# Antibody Fv variants against density-regulated protein

The target is density-regulated protein: FFSFIGGRGQIKQKKKTVPQKVTIAKIPRAKKKYVTRVCGLATFDIELKEAQRFFAQKFSCGASVTAEDEIIIQGDFTDDIIDVIQEKWPEVDDDSIDDLGEVKK

The starting Fv, numbered sequentially along its heavy (H:) and light (L:) chains: VH: EVQLVESGGGVVQPGRSLRLSCAASGFTISDNDVHWVRQAPGRGLEWVAVIEDDGGEKHYVDSVKGRFTISRDNSKNTLYLQMNSLRAEDTAVYFCASLPERQPGLREYWGQGTLVTVSS VL: DIQMTQSPSSLSASVGDRVTITCRASQSIDSLLNWYQQKPGKAPNLLIFAASYLQSGVPSRFSGSGSGTEFTLTISSLQPEDFAAYYCLQLYSDTYTFGQGTRLEIK

This is the structural model for those sequences.
């Protein structure tokens, strides 16, 4: 849970108490219209309002925090969003992010 | 700030024509599906028409097909509803609405409506 | 055409009550259903999209559920500002269809 640079204790560490995992899903909202659901960014201590702004700017679209650890992005960005997340937050690695595909309700 | 403002409503005799306008600000009409929805006095909502962002496809409720035409003017960022051969049952408040594709906060935006009264 | 049937058509309730409004589709529409609130003289306001997702700024006492042909809007503890008309809308086909509406009145 921690790392050293040349010795003990110069790096602030946060004790991990929950699994760090991000999920991506594509949710239909109308015929041929989708939203992209991103859950779990808070498990990486990413502030959801900052992420909301970043996604809205990056994709030129609406984004909203809609639940405790959930961001909804207007449009289908499931092809691009994993790379976008990992480029901005490299700590979200491949093993920590799952694309759930289309989730029907 | 996103606004949709309808205009062009009024009193008109049956068989005549009227053109409604919906001026948009804060977003681009051509980048979004934009709809007309109407409500007859004391009645429920009825969806009327859409012009889609993808290729500009148009769809209409059956009762207005062949009489109404939805269109847009991108240079004025304005949606139109051309209403021909008006009937008494077309009397309603007409709303324009954008189901957001590229809008902040996943908000659906509606105008306040414009009243069309078709009577002799 | 996909027909949407709401029930009840009208409903009287007291502040604090739990209220349920239902919508039935004439064929499966998956979860492609919105719920709207409309107050007199105003444009409709989106409450729920994709059957169960709460629109930004809508109070958490509103919830939606269902898929296929049966859908419900629930208000868990009715507030004075909730007295309004409510509509479902199917967004499954190229042409959309509202339910006929439910008028929620105070009593």
């Amino acid at each position: 849970f921690f790392s050293f640079i040349g010795g003990r204790g110069q790096i602030k560490q946060k004790k991990k108490t929950v699994p760090q995992k991000v999920t991506i899903a594509k949710i239909p909202r109308a015929k041929k219209k989708y939203v992209t659901r991103v859950c779990g960014l808070a498990t990486f201590d990413i502030e959801l309002k900052e992420a909301q702004r970043f996604f809205a700017q990056k994709f030129s679209c609406g984004a909203s925090v809609t639940a405790e650890d959930e961001i909804i992005i207007q449009g289908d960005f499931t092809d691009d969003i994993i790379d976008v997340i990992q480029e901005k937050w490299p700590e979200v690695d491949d093993d920590s992010i799952d694309d759930l595909g289309e989730v029907k309700k | 700030e996103v606004q949709l403002v309808e205009s062009g409503g009024g009193v008109v005799q049956p068989g005549r024509s009227l053109r409604l306008s919906c001026a948009a600000s804060g977003f681009t009409i051509s980048d979004n599906d934009v709809h007309w929805v109407r409500q007859a006095p004391g009645r429920g909502l009825e969806w009327v028409a859409v012009i889609e962002d993808d290729g500009g496809e148009k769809h209409y409720v059956d009762s207005v097909k062949g009489r109404f035409t939805i269109s847009r003017d991108n240079s004025k960022n304005t949606l139109y509803l051309q209403m021909n051969s008006l009937r008494a049952e077309d009397t309603a408040v007409y709303f324009c609405a954008s189901l957001p594709e590229r809008q902040p906060g996943l908000r659906e935006y509606w105008g306040q409506g414009t009243l069309v009264t078709v009577s002799s | 055409d996909i027909q949407m049937t709401q029930s009840p058509s009208s409903l009287s309730a007291s502040v604090g009550d739990r209220v349920t409004i239902t919508c039935r589709a004439s064929q499966s529409i998956d979860s492609l259903l919105n719920w709207y609130q409309q107050k007199p003289g105003k444009a409709p306001n989106l409450l729920i999209f994709a059957a169960s997702y709460l629109q930004s700024g809508v109070p958490s006492r509103f919830s939606g559920s269902g898929s296929g042909t049966e859908f419900t809007l629930t208000i868990s503890s009715l507030q004075p500002e909730d007295f309004a008309a409510y509509y479902c809308l199917q967004l499954y086909s190229d042409t959309y269809t509202f339910g006929q509406g439910t008028r929620l009145e105070i009593k």

Every structure and effect on binding described here is computed by a predictive model, and none is measured.

Variant 1. The changes are L:S31→T and L:L91→Y. L:S31 only grazes target K105, while L:L91, in CDR-L3, rests on target A30 and shares a backbone hydrogen bond with target K31. The variant ranks far lower than the start, which remains the working design. No reliable pose emerges. Tyrosine may be too bulky beside A30, but its effect cannot be separated from the threonine's.

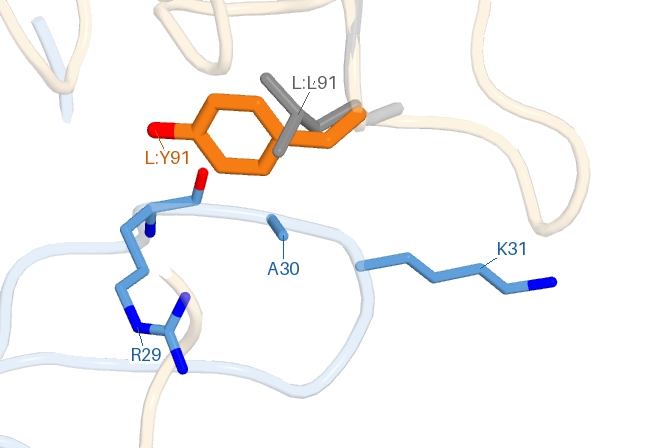
L:L91→Y beside target R29, A30 and K31, with the old side chain gray, the new one orange and target residues blue. Each close-up shows one of several predicted models, with close polar atoms joined by dashes; the discussion ignores those that don't recur across predictions.

Variant 2. L:Y53→L is paired with L:L91→D. In CDR-L2, L:Y53 lies against target I27, I72 and K105 and hydrogen-bonds to R37; L:L91 meets target A30 and K31. Predicted affinity falls sharply, and the complex is too uncertain to give new contacts. Leucine lacks both the flat ring and the hydroxyl of tyrosine, a plausible cost, though the aspartate may contribute.

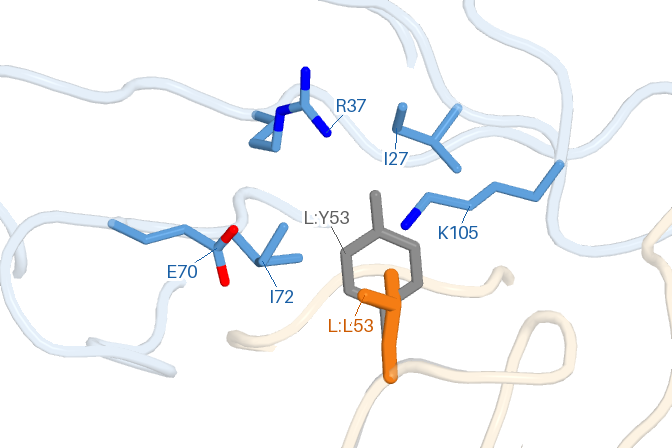
L:Y53→L with target I27, R37, E70, I72 and K105.

Variant 3. L:Y53→T replaces the same ring on target I27 and I72, and L:S93→Y replaces a CDR-L3 serine that just reaches target K31. This pair ranks lower, with no dependable placement on the target. Threonine is probably too short to cover the two isoleucines or reach target R37, although the added bulk at L:93 could also matter.

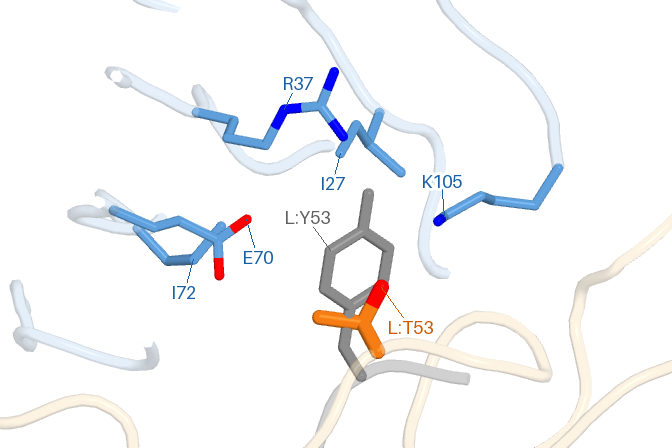
L:Y53→T near target I27, R37, E70, I72 and K105.

Variant 4. L:L91→E alone puts an acid where leucine meets target A30 and the K31 backbone. Predicted affinity is about level, and the working design keeps leucine. Glutamate preserves both the packing and the hydrogen bond, which needs only main-chain atoms. Leucine itself therefore seems dispensable, and negative charge here is unlikely to be the whole explanation for variant 2.

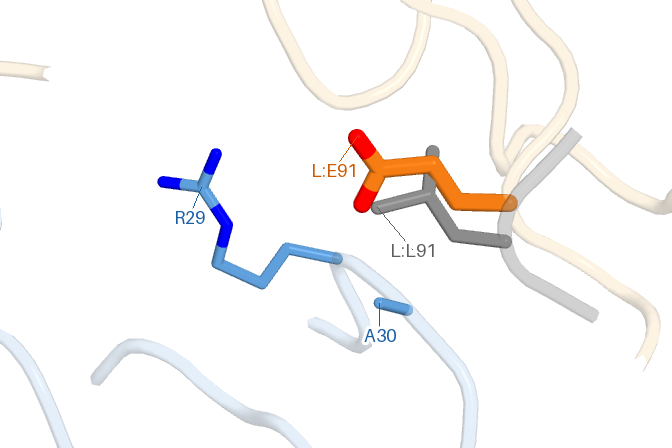
L:L91→E next to target R29 and A30.

Variant 5. L:S31→N lengthens the CDR-L1 serine that brushes target K105. The ranking hardly moves, and the change is not kept. Asparagine lightly touches target I27 and P28 instead, apparently trading one marginal contact for others of similar value.

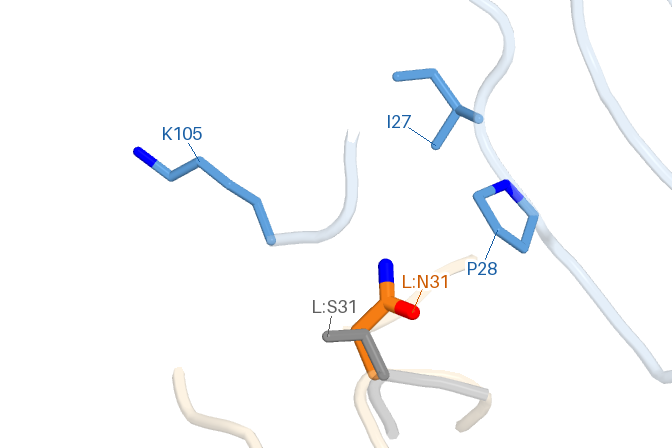
L:S31→N with target I27, P28 and K105.

Variant 6. L:L32→K alters a CDR-L1 leucine that sits against the target strand at P28, R29 and A30. The result is a large fall in predicted affinity, with no trustworthy pose. Lysine probably gives up a compact nonpolar fit while bringing positive charge to a stretch that already carries target R29, K31 and K33.

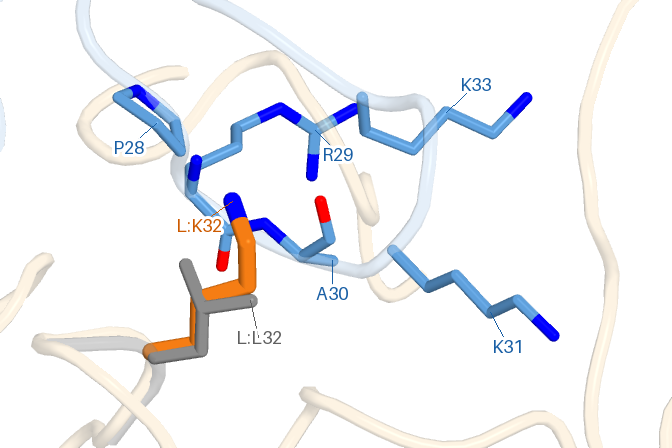
L:L32→K beside target P28, R29, A30, K31 and K33.

Variant 7. L:F49→N replaces a framework phenylalanine whose ring leans on target V35. The variant ranks much lower, and its binding geometry is unresolved. A small polar amide is likely a poor partner for valine. Although L:F49 lies outside the CDRs, it appears to be an important part of the binding surface.

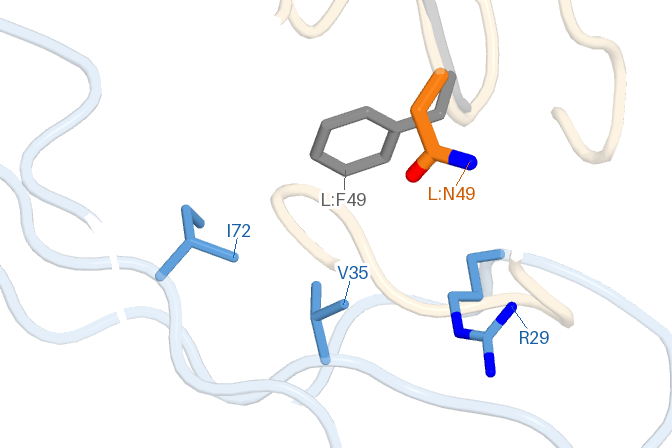
L:F49→N with target R29, V35 and I72.

Variant 8. H:P104→T changes a CDR-H3 proline in slight contact with target G62. Predicted affinity is essentially unchanged, so proline stays. Threonine makes the same glancing contact, which suggests that the loop does not need proline's rigid ring to hold its place.

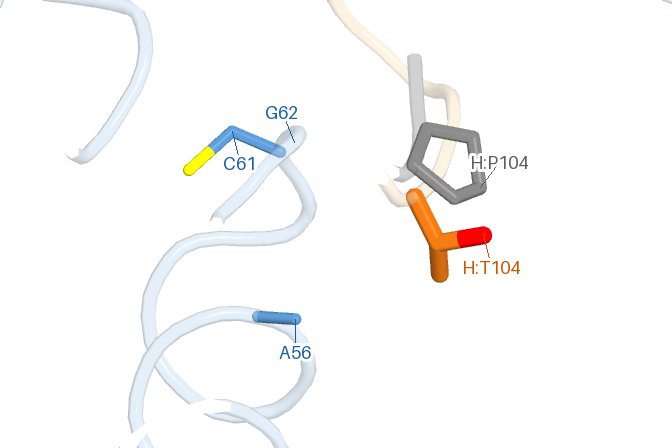
H:P104→T near target A56, C61 and G62.

Variant 9. H:L106→R is combined with L:Y53→L. H:L106, in CDR-H3, nestles against target S64, I72 and Q74, and L:Y53 also covers I72, along with I27 and K105. Predicted affinity falls steeply, and the Fv cannot be placed with confidence. Disturbing two contacts with target I72, one by adding a charge, may spoil the nonpolar packing, but neither change is tested alone.

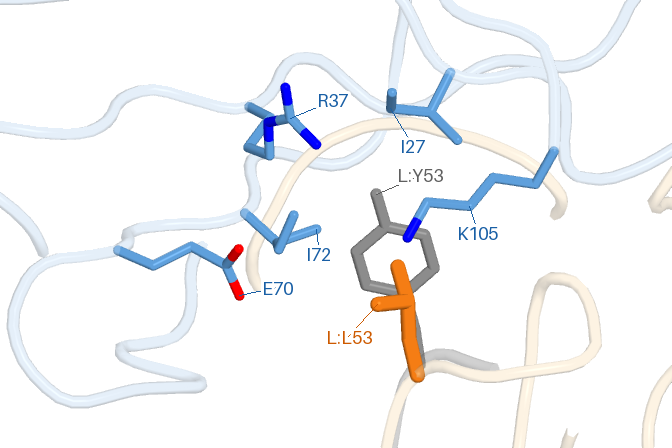
L:Y53→L among target I27, R37, E70, I72 and K105.

Variant 10. L:F49→W and L:Y53→W enlarge the ring on target V35 and the ring on target I27, I72 and K105. The variant ranks about even with the working design and is not adopted. L:W49 now reaches target R29 and I72 as well as V35. L:W53 keeps the tyrosine's packing and adds target E70, but loses the hydrogen bond to R37. Larger aromatics seem to fit, perhaps with gains and losses that cancel.

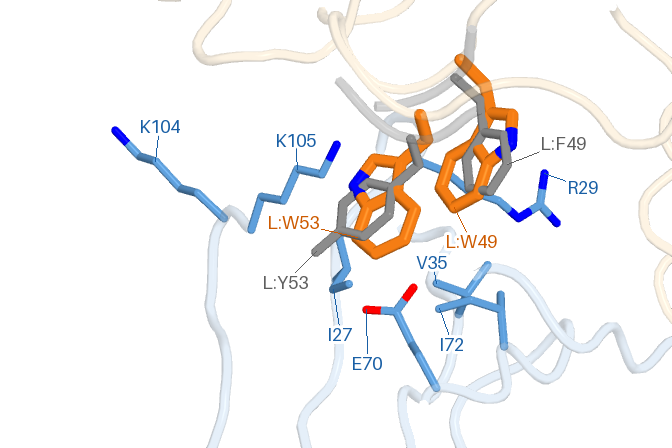
L:F49→W and L:Y53→W with target I27, R29, V35, E70, I72, K104 and K105.

Variant 11. L:L32→G removes the side chain lying on target P28, R29 and A30, while L:D94→S replaces the CDR-L3 acid that forms a salt bridge with target K31. Together they rank far lower and yield no reliable complex. Lost packing and a lost charge pair are both plausible causes, and their shares are unknown.

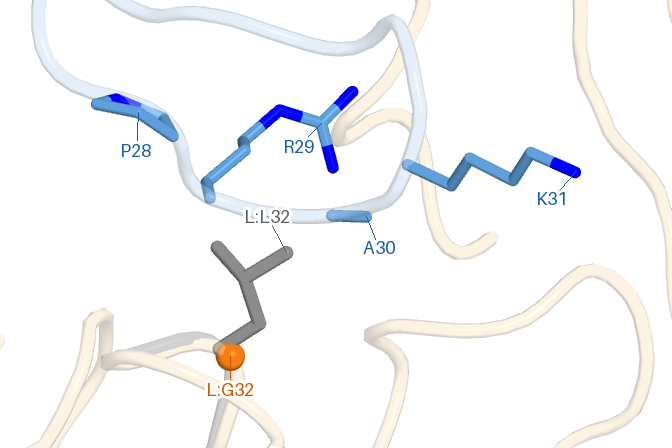
L:L32→G beside target P28, R29, A30 and K31.

Variant 12. The changes are H:E101→T and L:Y53→V. H:E101, in CDR-H3, forms a salt bridge with target R29, and L:Y53 spans target I27 and I72 while bonding to R37. Predicted affinity falls, leaving the pose uncertain. Threonine cannot supply the charge and valine offers much less surface than a ring, so either could be responsible.

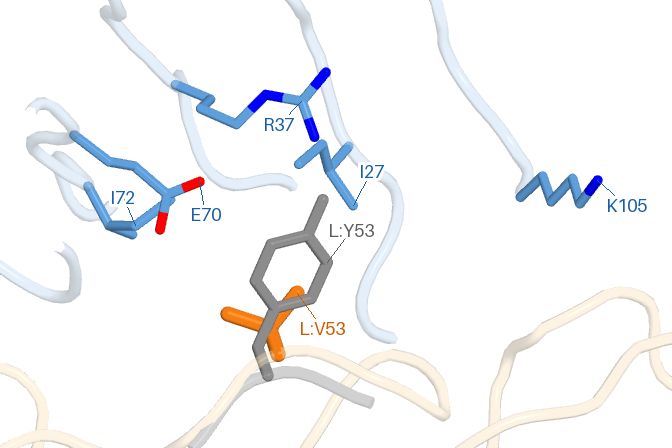
L:Y53→V with target I27, R37, E70, I72 and K105.

Variant 13. H:G105→N adds a side chain to a CDR-H3 glycine that skims target G62 and A63. This variant ranks higher and becomes the working design. Asparagine keeps those light contacts and just reaches target Q52. So small an addition does not clearly explain the gain; one possibility is that replacing a flexible glycine steadies the loop.

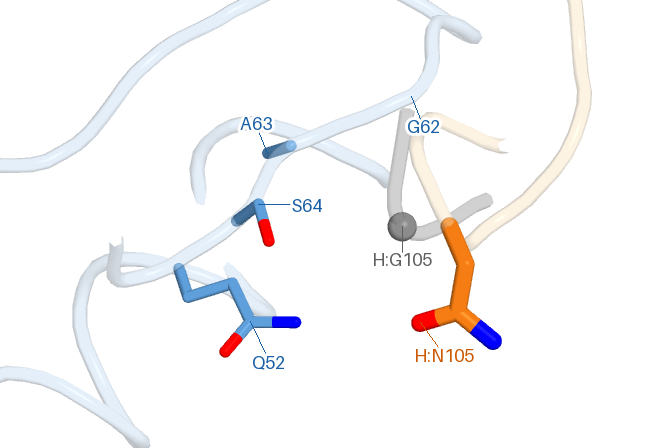
H:G105→N near target Q52, G62, A63 and S64.

Variant 14. L:L32→F and L:D94→W are made with H:N105 in place. L:L32 lies along target P28, R29 and A30, and L:D94 both presses against target K31 and pairs with its charge. Predicted affinity falls a long way. The Fv adopts a different pose, with L:F32 against target R29, V35 and Q74, and L:W94 resting on target K33 and hydrogen-bonding to the K31 backbone. The larger rings may not fit the earlier arrangement, and the new contacts apparently fail to make up for those lost.

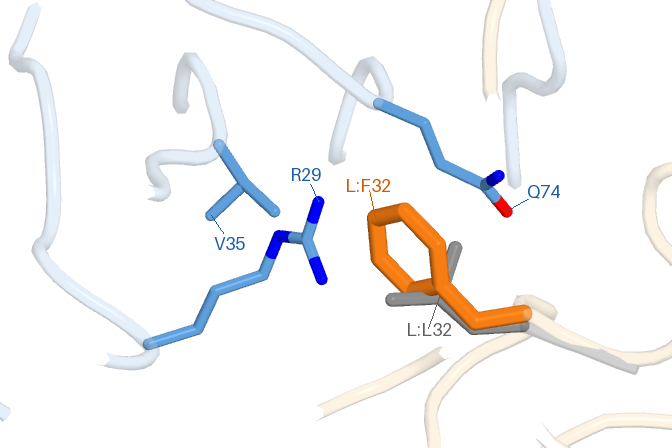
L:L32→F with target R29, V35 and Q74.

Variant 15. L:L54→I shifts the branch point of a CDR-L2 side chain that scarcely meets target T66. There is no appreciable difference in rank, and leucine is retained. Isoleucine touches T66 just as faintly, so the position is probably too peripheral for this small difference in shape to count.

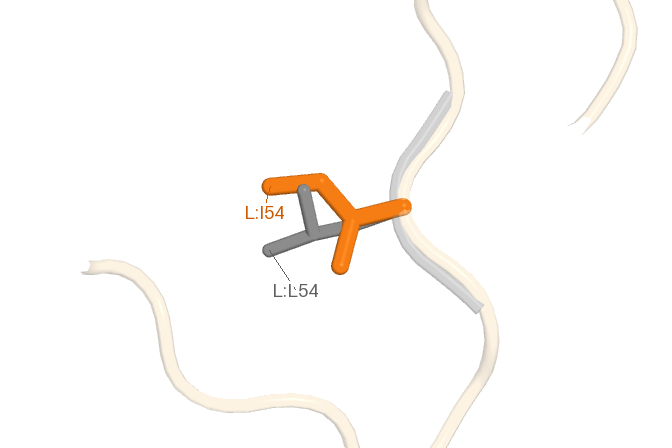
L:L54→I, with no target residue close enough to be drawn.

Variant 16. H:P100→Q accompanies L:F49→R. In the working design, H:P100 of CDR-H3 lightly contacts target Q74, and L:F49 covers target V35 and I72. The pair ranks much lower, with no convincing pose. Arginine would put a charge on a nonpolar patch near target R29, and variant 7 already points to a need for the ring. Losing the proline may add to the cost.

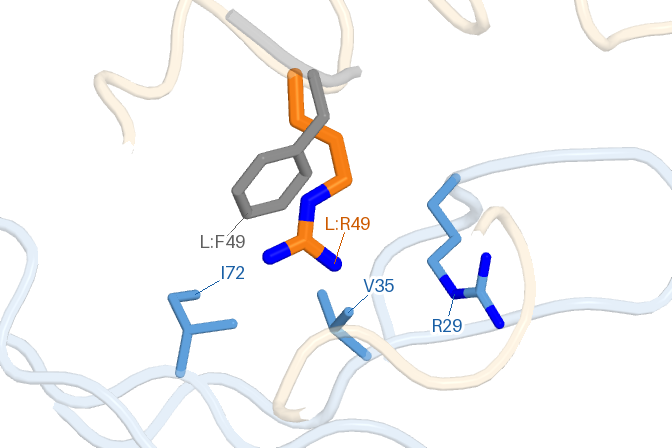
L:F49→R beside target R29, V35 and I72.

Variant 17. H:L106→M is made together with L:S52→R. H:L106 currently sits against target G62, I72 and Q74, and L:S52, in CDR-L2, hydrogen-bonds to target K105. Predicted affinity rises sharply, and both changes enter the working design. H:M106 contacts target V35, G62 and Q74, while L:R52 forms a salt bridge with target E70 despite lying near the positive R37. Elsewhere, L:D30 loses its salt bridge to target K104, and target K31 loses its backbone bond to L:L91 and its packing with L:D94. The new charge pair and the fit of a flexible methionine may outweigh these losses, but the gain cannot be assigned to either alone.

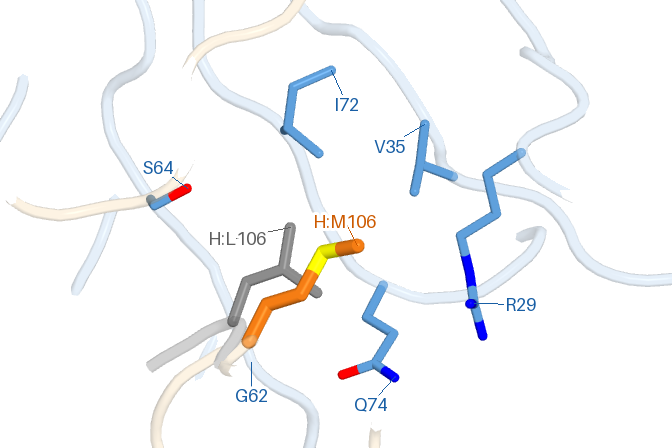
H:L106→M with target R29, V35, G62, S64, I72 and Q74.

Variant 18. L:S31→D replaces a serine that now hydrogen-bonds to the backbone of target K104. The variant ranks far lower and is set aside. Aspartate makes only faint contact with target K104 and K105. L:D30 regains its salt bridge with K104, while L:R52 loses its bridge to target E70. The extra acid may draw the lysines into an arrangement that costs more useful contacts, even though the charges look complementary.

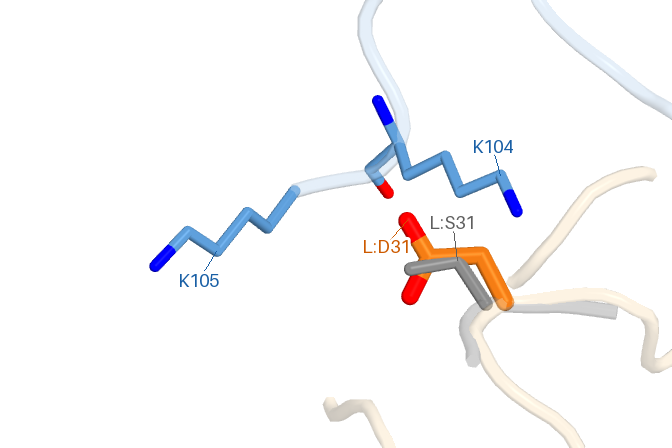
L:S31→D next to target K104 and K105.

The best design overall is variant 17, which carries H:G105→N, H:L106→M and L:S52→R and ranks far higher than the start: VH: EVQLVESGGGVVQPGRSLRLSCAASGFTISDNDVHWVRQAPGRGLEWVAVIEDDGGEKHYVDSVKGRFTISRDNSKNTLYLQMNSLRAEDTAVYFCASLPERQPNMREYWGQGTLVTVSS VL: DIQMTQSPSSLSASVGDRVTITCRASQSIDSLLNWYQQKPGKAPNLLIFAARYLQSGVPSRFSGSGSGTEFTLTISSLQPEDFAAYYCLQLYSDTYTFGQGTRLEIK

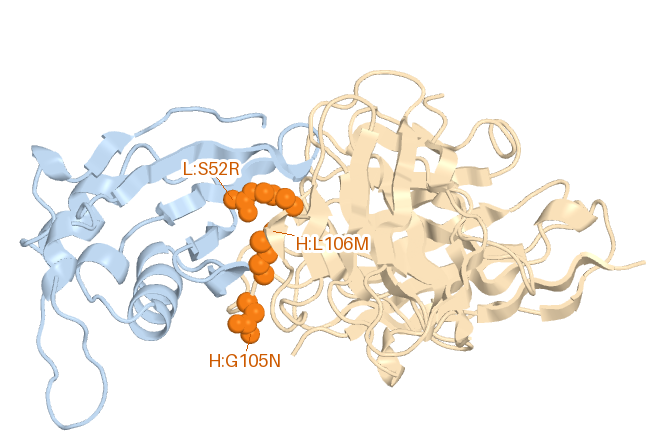
The final complex, with the target pale blue, the binder pale orange and the side chains that differ from the start as orange spheres.

Against this target, the predictions favor nonpolar packing bordered by specific charge pairs. Aromatic rings at L:49 and L:53 cover target V35, I72 and I27, and a pair of tryptophans serves about as well as phenylalanine and tyrosine. Leucine at L:32 suits the target strand from P28 to A30. The top-ranked combination adds methionine at H:106 against target V35, arginine at L:52 opposite target E70, and asparagine in place of glycine at H:105.

Acids meet the target's basic stretch in the final model: H:E101 pairs with R29, L:D94 with K31, H:D54 with K32, and H:D33 and H:D53 with K33, though none of these is tested alone. The backbones of H:P100 and H:Q103 hydrogen-bond to target Q74 and G62, respectively. H:P104→T, L:L54→I and L:L91→E are tolerated without benefit.

The predictions disfavor lysine at L:32 and a small polar residue at L:49, and every variant lacking an aromatic ring at L:49 or L:53 ranks lower, albeit mostly alongside a second change. They also favor keeping L:31 small and neutral: aspartate there lowers predicted affinity greatly despite the nearby target lysines.